Student: Which surface of the target does this antibody Fv cover? Here are the sequences.

Target, a bacterial mRNA interferase: MSSSAAREIRRGDIYWLDSDETGGAIPGIPHPHVVVQDDVFNRSRIASVVVCALSSNLKRIKEPGNVLLEVGEGGLEKPSIVLVSQISAVDKARLGPYIGALSAERVEQILSGLRFQQASFFKR

Starting design: VH: EVQLVQSGAEVKKPGASVKVSCKASGYTFIDYVMHWVRQAPGQGLEWIGYILLIADYKTYRRKFQGRVTMTADTSTSTVYMELSSLRSEDTAVYYCARDIWDPDAEAMDYWGQGTLVTVSS VL: DVQVTQSPSSLSASVGDRVTITCRSSQSVIDWWGTNQLSWYLHKPGKAPQLLIYEASIRESGVPDRFSGSGSGTDFTLTISSLQPEDFATYYCQQSDFVPFTFGQGTKVEIK

Structure prediction before any mutation:
């Protein structure tokens, strides 16, 4: 229960965030982002945090490395896809309301998707 | 041509199970979401759930959880919906419907012909 | 669950009439990317439902231009600009922003 303390940003946390903050294609509509930055950096004085955008369009699961989250998972009201291609750095101070957190297993799946995408790119 | 062809009408007794099939053709089967919708006599359309084929991810309306199972056979491009512990109020026409191929929309663009399931003692 | 309510439940109209059906959702159905996840279907007895409109206002391929959709957020309208004999059917709106997807109760359009 996080009823009285300021929330520390942790890997796997999900926050609302405007797409304008990430340079996304559809400006002005807040949508969830999951923190993928290592907690060593999250706890540091570094002002930014690395996040991946989420989409409620389940057809996006076909894109390489994406991860399907179930409805209710991490506090999400909709079944969601973590978009590993929609990775960005944002100012910690500009994160919107906290939604919830993913399990360590789900975080590892997201990291695996990111590694898959990066490995495919660099093998060329 | 996109086609969804469903199995034939069934008559069942209360407490039994029914398994309705929906064979898809004319598109890349695994790429799409498949919905199931029913209509009881004199009633409107009622969404039952869907299966996201590529991920084998299934979501059911709460009233059907525990009684409904959706499965797929990719080798035959066929989805199945099984409803167990049948009651008379499960008498309805059951439809499969494909989700539209649109990055921005969720809608059911092609429907099967429907399967009448009658539950009577 | 998001409740979707249609009005009217039924109506009688003549060929050539303008018909308007409204749909209200219990909460906004604008998704995370700014899309209104509201669709309209036509359903005739003995036939499968037919998609008419998606994203509140986009006509499905092959649907005559006398059908149009409008609205945003919680309030939506289907308009048939000049009713034809083949438009005798029951019409349903459906929200697809939240699981479970939910249909309105239907509007039966009868031709006089």
């Amino acid at each position: 229960m996080s009823s009285s303390a300021a929330r520390e940003i942790r890997r796997g946390d999900i926050y609302w965030l405007d797409s304008d903050e990430t340079g996304g294609a559809i400006p002005g509509i807040p949508h969830p982002h999951v923190v993928v930055q290592d907690d060593v950096f999250n706890r540091s004085r570094i002002a930014s945090v690395v996040v991946c955008a989420l989409s409620s369009n389940l057809k996006r699961i076909k894109e390489p490395g994406n991860v399907l989250l179930e409805v209710g998972e991490g506090g999400l009201e909709k079944p969601s896809i973590v978009l590993v291609s929609q990775i960005s750095a944002v100012d910690k101070a500009r994160l919107g309301p906290y939604i919830g957190a993913l399990s360590a297993e789900r975080v590892e799946q997201i990291l695996s998707g990111l590694r898959f995408q990066q490995a495919s790119f660099f093998k060329r | 041509e996109v086609q969804l062809v469903q199995s034939g009408a069934e008559v069942k007794k209360p407490g039994a199970s029914v398994k309705v099939s929906c064979k898809a053709s004319g598109y890349t089967f695994i790429d799409y979401v498949m919905h199931w919708v029913r209509q009881a006599p004199g009633q409107g359309l009622e969404w039952i759930g869907y299966i996201l084929l590529i991920a084998d991810y299934k979501t059911y309306r709460r009233k059907f959880q525990g009684r409904v199972t959706m499965t797929a056979d990719t080798s035959t491009s066929t989805v199945y919906m099984e409803l167990s512990s049948l009651r008379s109020e499960d008498t309805a026409v059951y439809y499969c419907a494909r989700d539209i191929w649109d990055p921005d929309a969720e809608a059911m663009d092609y429907w099967g012909q429907g399967t009448l399931v009658t539950v009577s003692s | 669950d998001v409740q979707v309510t249609q009005s009217p439940s039924s109506l009688s109209a003549s060929v050539g009439d303008r018909v308007t059906i409204t749909c209200r959702s219990s909460q906004s159905v604008i998704d995370w990317w700014g899309t209104n996840q509201l669709s309209w279907y036509l359903h005739k007895p003995g036939k499968a439902p037919q998609l008419l409109i998606y994203e509140a206002s986009i006509r499905e391929s092959g649907v005559p231009d006398r059908f149009s959709g409008s609205g945003s957020g919680t309030d939506f309208t289907l308009t048939i600009s000049s009713l034809q004999p083949e438009d005798f059917a029951t019409y349903y709106c459906q929200q697809s922003d939240f699981v479970p997807f939910t249909f309105g109760q239907g509007t039966k359009v009868e031709i006089k």

Tutor: The heavy chain covers a short target helix, L58 to K62, while the light chain covers neighboring strands and loops around target H31, S55 and K78. Numbering is sequential along each chain. All structures and binding changes here are computed, and none has been checked by measurement.

Student: What does heavy E106Y do in the opening round?

Tutor: Heavy E106, in CDR-H3, only grazes target S56 through K59. The substitution is predicted to be advantageous and enters the baseline, the best design so far. Tyrosine rests against target N57 and hydrogen-bonds to the L58 backbone, so it probably fills space that glutamate uses poorly.

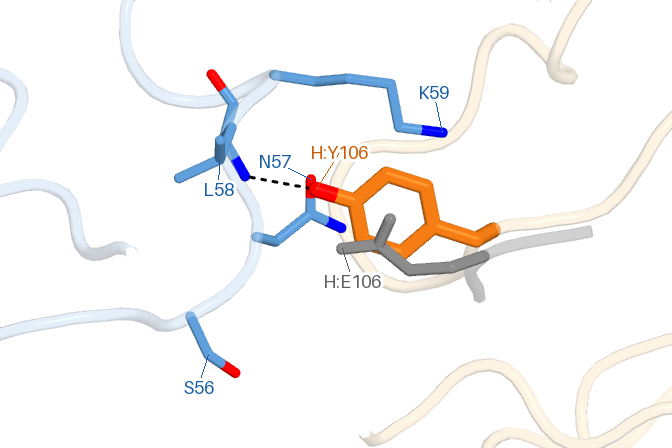
Heavy E106Y, with the old side chain gray, the new one orange and target S56 through K59 blue. Throughout, dashed lines are the polar contacts of just the one model drawn; the discussion ignores those that don't recur across predictions.

Student: What about light W32F?

Tutor: Light W32, in CDR-L1, nestles among target W16, H31, P32, L54, S55, S56, K78 and S80. Predicted affinity falls. Phenylalanine keeps much of this packing but loses target W16 and S80, suggesting that its ring is too small.

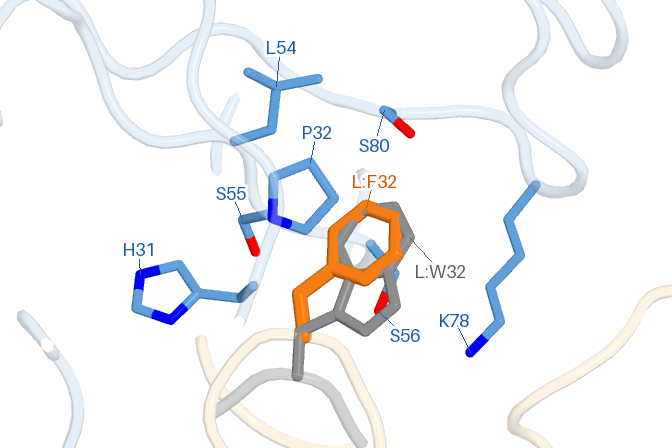
Light W32F beside target H31, P32, K78 and S80.

Student: And heavy D104L + light W32Y?

Tutor: Heavy D104 only brushes target N57, while light W32 occupies that broad site. The pair is predicted to bind worse. Leucine stays peripheral, and tyrosine gains target L76 but loses L54 and S80. The ring change may be responsible, though it is not isolated.

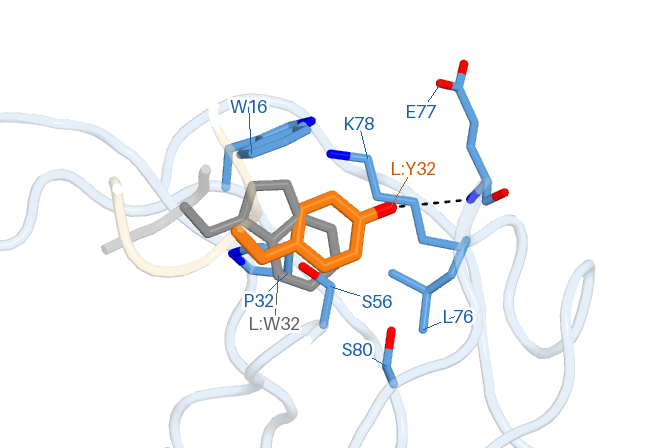
Light W32Y near target W16, L76, K78 and S80.

Student: How does light W32H fare?

Tutor: It replaces the same tryptophan, which reaches from target W16 to K78, and is predicted to be severely damaging. No reliable pose emerges, so I can only infer that histidine is too small and polar.

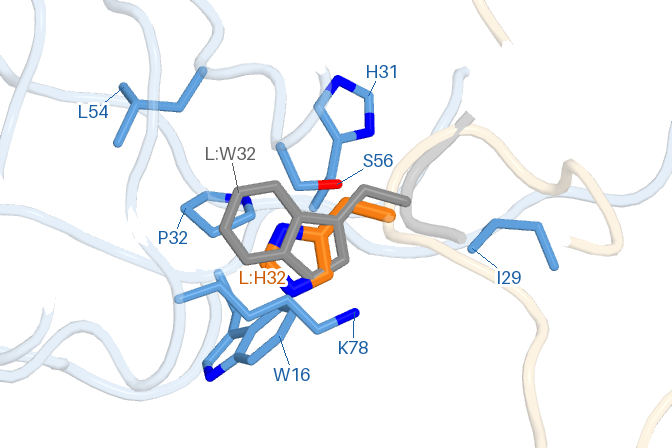
Light W32H with target W16, H31, L54 and K78.

Student: What happens with heavy L52W + light W33I?

Tutor: Heavy L52, in CDR-H2, touches target L58 and I61. Light W33 lies against target H31, A53, S55 and L83 and hydrogen-bonds to the L54 backbone. Predicted affinity falls sharply, and the complex cannot be placed with confidence. Crowding at the helix or loss of the indole's contacts could each contribute.

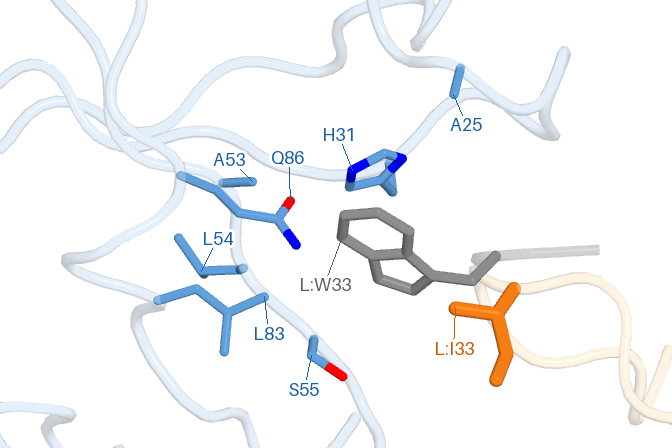
Light W33I with target H31, A53, L54 and L83.

Student: And heavy D99W + light W33L?

Tutor: Heavy D99, in CDR-H3, forms a salt bridge with target K59, and light W33 has the contacts just described. This pair is predicted to be strongly deleterious. There is no dependable structure to inspect, and neither substitution can be blamed alone.

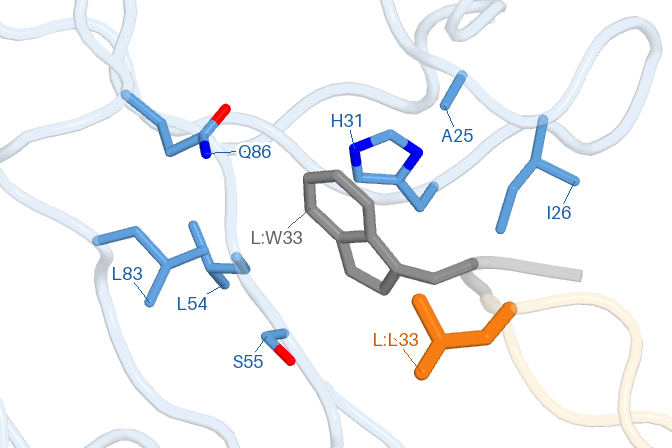
Light W33L with target H31, L54, S55 and L83.

Student: What does heavy W101D change?

Tutor: Heavy W101 leans against target K62. Predicted affinity rises, and the substitution joins heavy E106Y in the baseline. Aspartate forms a salt bridge with that lysine, which apparently suits it better than aromatic packing.

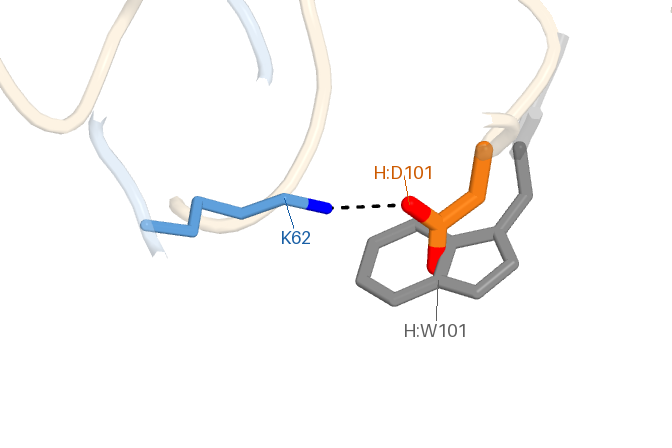
Heavy W101D beside target K62.

Student: How about heavy D102N next door?

Tutor: Heavy D102 makes a backbone hydrogen bond with target K59. The change is predicted to be neutral, so the baseline stays. Asparagine keeps that bond, which seems not to require a charge.

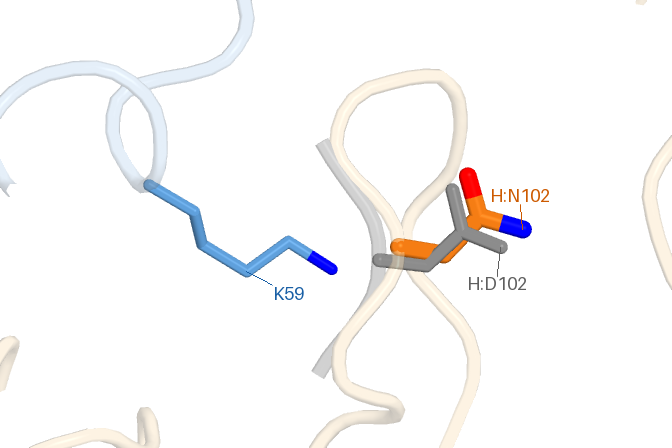
Heavy D102N beside target K59.

Student: What about heavy D99Y?

Tutor: This replaces the aspartate paired with target K59, and the variant is predicted to bind far worse. Tyrosine touches target L58 and K59, but the salt bridge disappears, and heavy L52 and Y57 lose their packing against target L58. Bulk is probably a poor replacement for charge here.

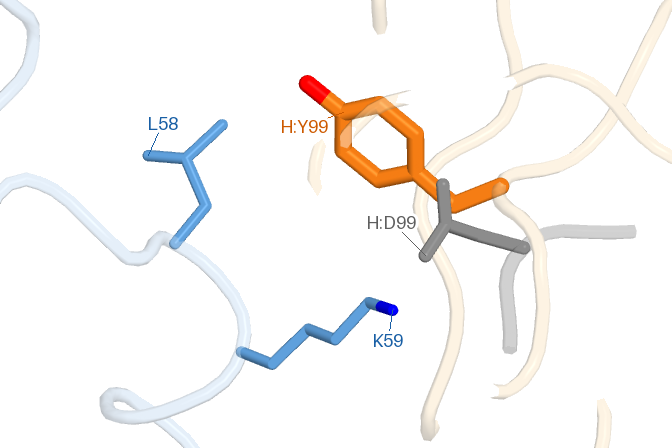
Heavy D99Y with target L58 and K59.

Student: And light W32R?

Tutor: The tryptophan still spans its site between target W16 and K78. The substitution is predicted to be highly damaging. Arginine hydrogen-bonds to the target P30 backbone but retains packing only with W16 and H31, while light W33 loses its bond to target L54. A flexible, charged chain seems unable to stand in for the broad ring.

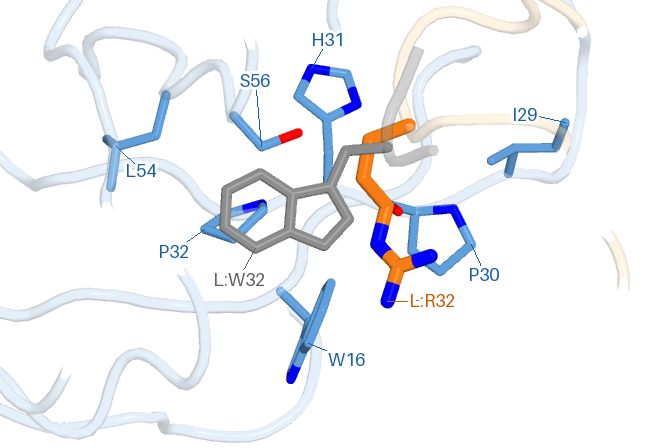
Light W32R near target W16, P30 and H31.

Student: What does heavy D31E do?

Tutor: Heavy D31, in CDR-H1, has a backbone hydrogen bond with target K62. The change is predicted to be tolerated, with no gain to carry forward. Glutamate only skims that lysine, suggesting the original contact contributes little.

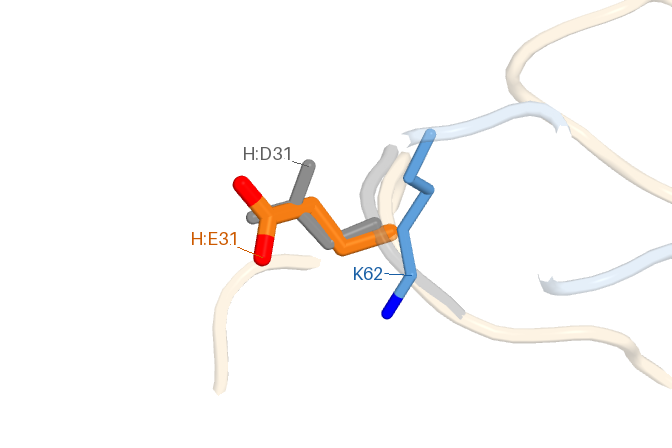
Heavy D31E beside target K62.

Student: And heavy P103D?

Tutor: Heavy P103 makes a backbone hydrogen bond with target N57. Predicted affinity is about unchanged, and proline stays. Aspartate keeps the bond and touches target R60 but sits near negatively charged E63, so attraction and repulsion may cancel.

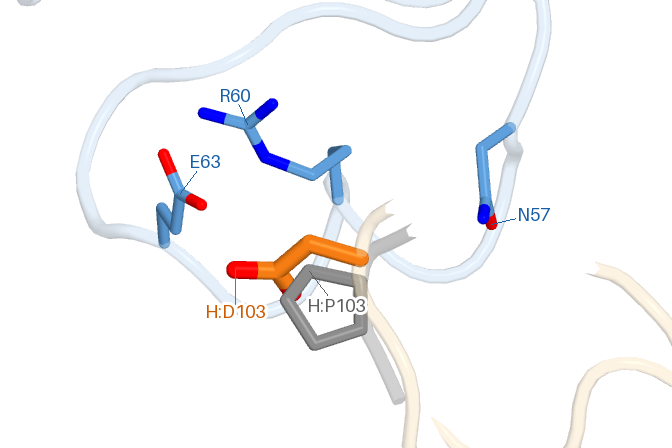
Heavy P103D among target N57, R60 and E63.

Student: How does heavy V33I + heavy D102S turn out?

Tutor: Both original residues meet target K59, heavy V33 by packing and heavy D102 through a backbone hydrogen bond. The pair is predicted to be beneficial and becomes the baseline. Both contacts persist, serine adds a backbone hydrogen bond with target N57, and heavy Y106 gains a bond to the target S56 backbone. CDR-H3 may sit more snugly, but neither substitution can take the credit alone.

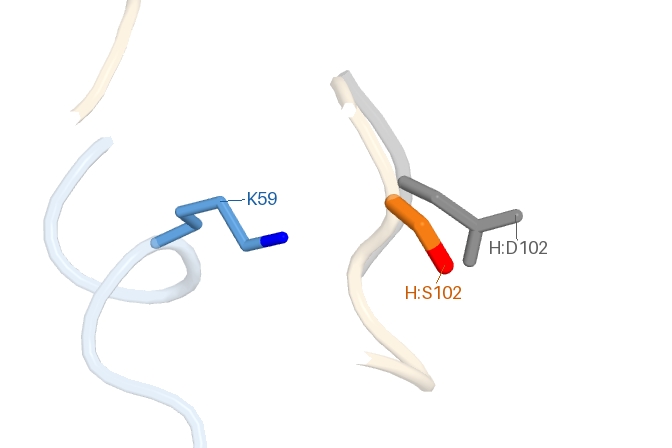
Heavy D102S beside target K59.

Student: What about light W32I?

Tutor: Light W32 retains its wide contact, including target W16, P32 and S80. Predicted affinity falls steeply. Isoleucine reaches only target H31 and S55, and some heavy-chain contacts also vanish. Hydrophobicity without the ring's shape appears insufficient.

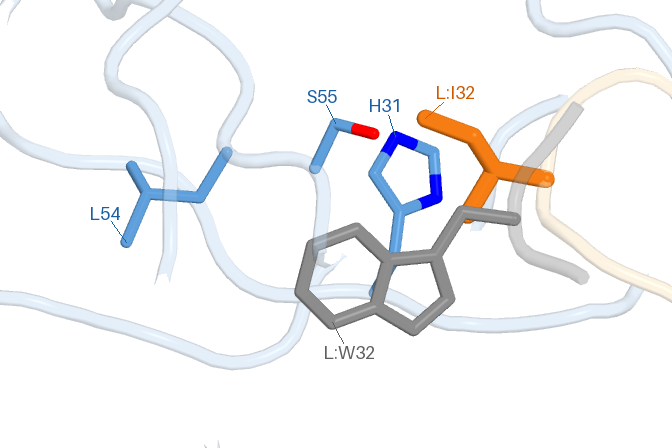
Light W32I, with the old binder overlaid on the new pose, near target H31, L54 and S55.

Student: Which design comes out best overall?

Tutor: The one carrying heavy V33I + W101D + D102S + E106Y. It is predicted to bind far better than the start, with moderate confidence in the modelled interface.

Its sequence is: VH: EVQLVQSGAEVKKPGASVKVSCKASGYTFIDYIMHWVRQAPGQGLEWIGYILLIADYKTYRRKFQGRVTMTADTSTSTVYMELSSLRSEDTAVYYCARDIDSPDAYAMDYWGQGTLVTVSS VL: DVQVTQSPSSLSASVGDRVTITCRSSQSVIDWWGTNQLSWYLHKPGKAPQLLIYEASIRESGVPDRFSGSGSGTDFTLTISSLQPEDFATYYCQQSDFVPFTFGQGTKVEIK

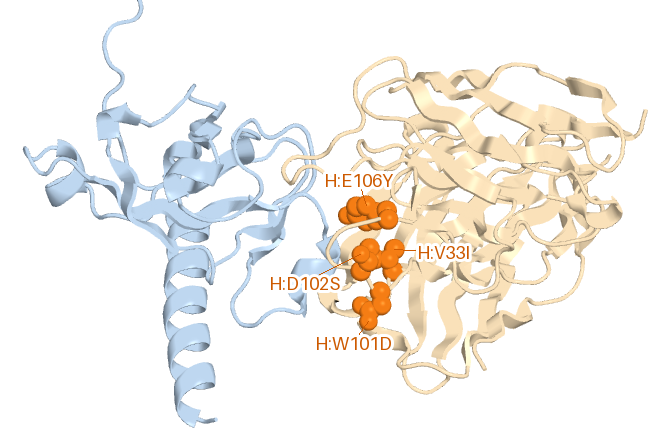
The final complex, with the target pale blue, the binder pale orange and side chains that differ from the start as orange spheres.

Student: So what does this target want from a binder?

Tutor: At the helix, the predictions favor aspartates at heavy 99 and 101, pairing with target K59 and K62, and tyrosine at heavy 106 to reach the target backbone. Heavy I33 and S102 are favored together. On the neighboring surface, they favor tryptophan at light 32 over every alternative tried. Light W33 and heavy L52 also look worth keeping, though that evidence comes from paired substitutions. Heavy 31, 102 and 103 allow some variation. The predictions argue against smaller rings, aliphatic groups or a positive charge at light 32, and against trading the heavy D99 salt bridge for aromatic bulk.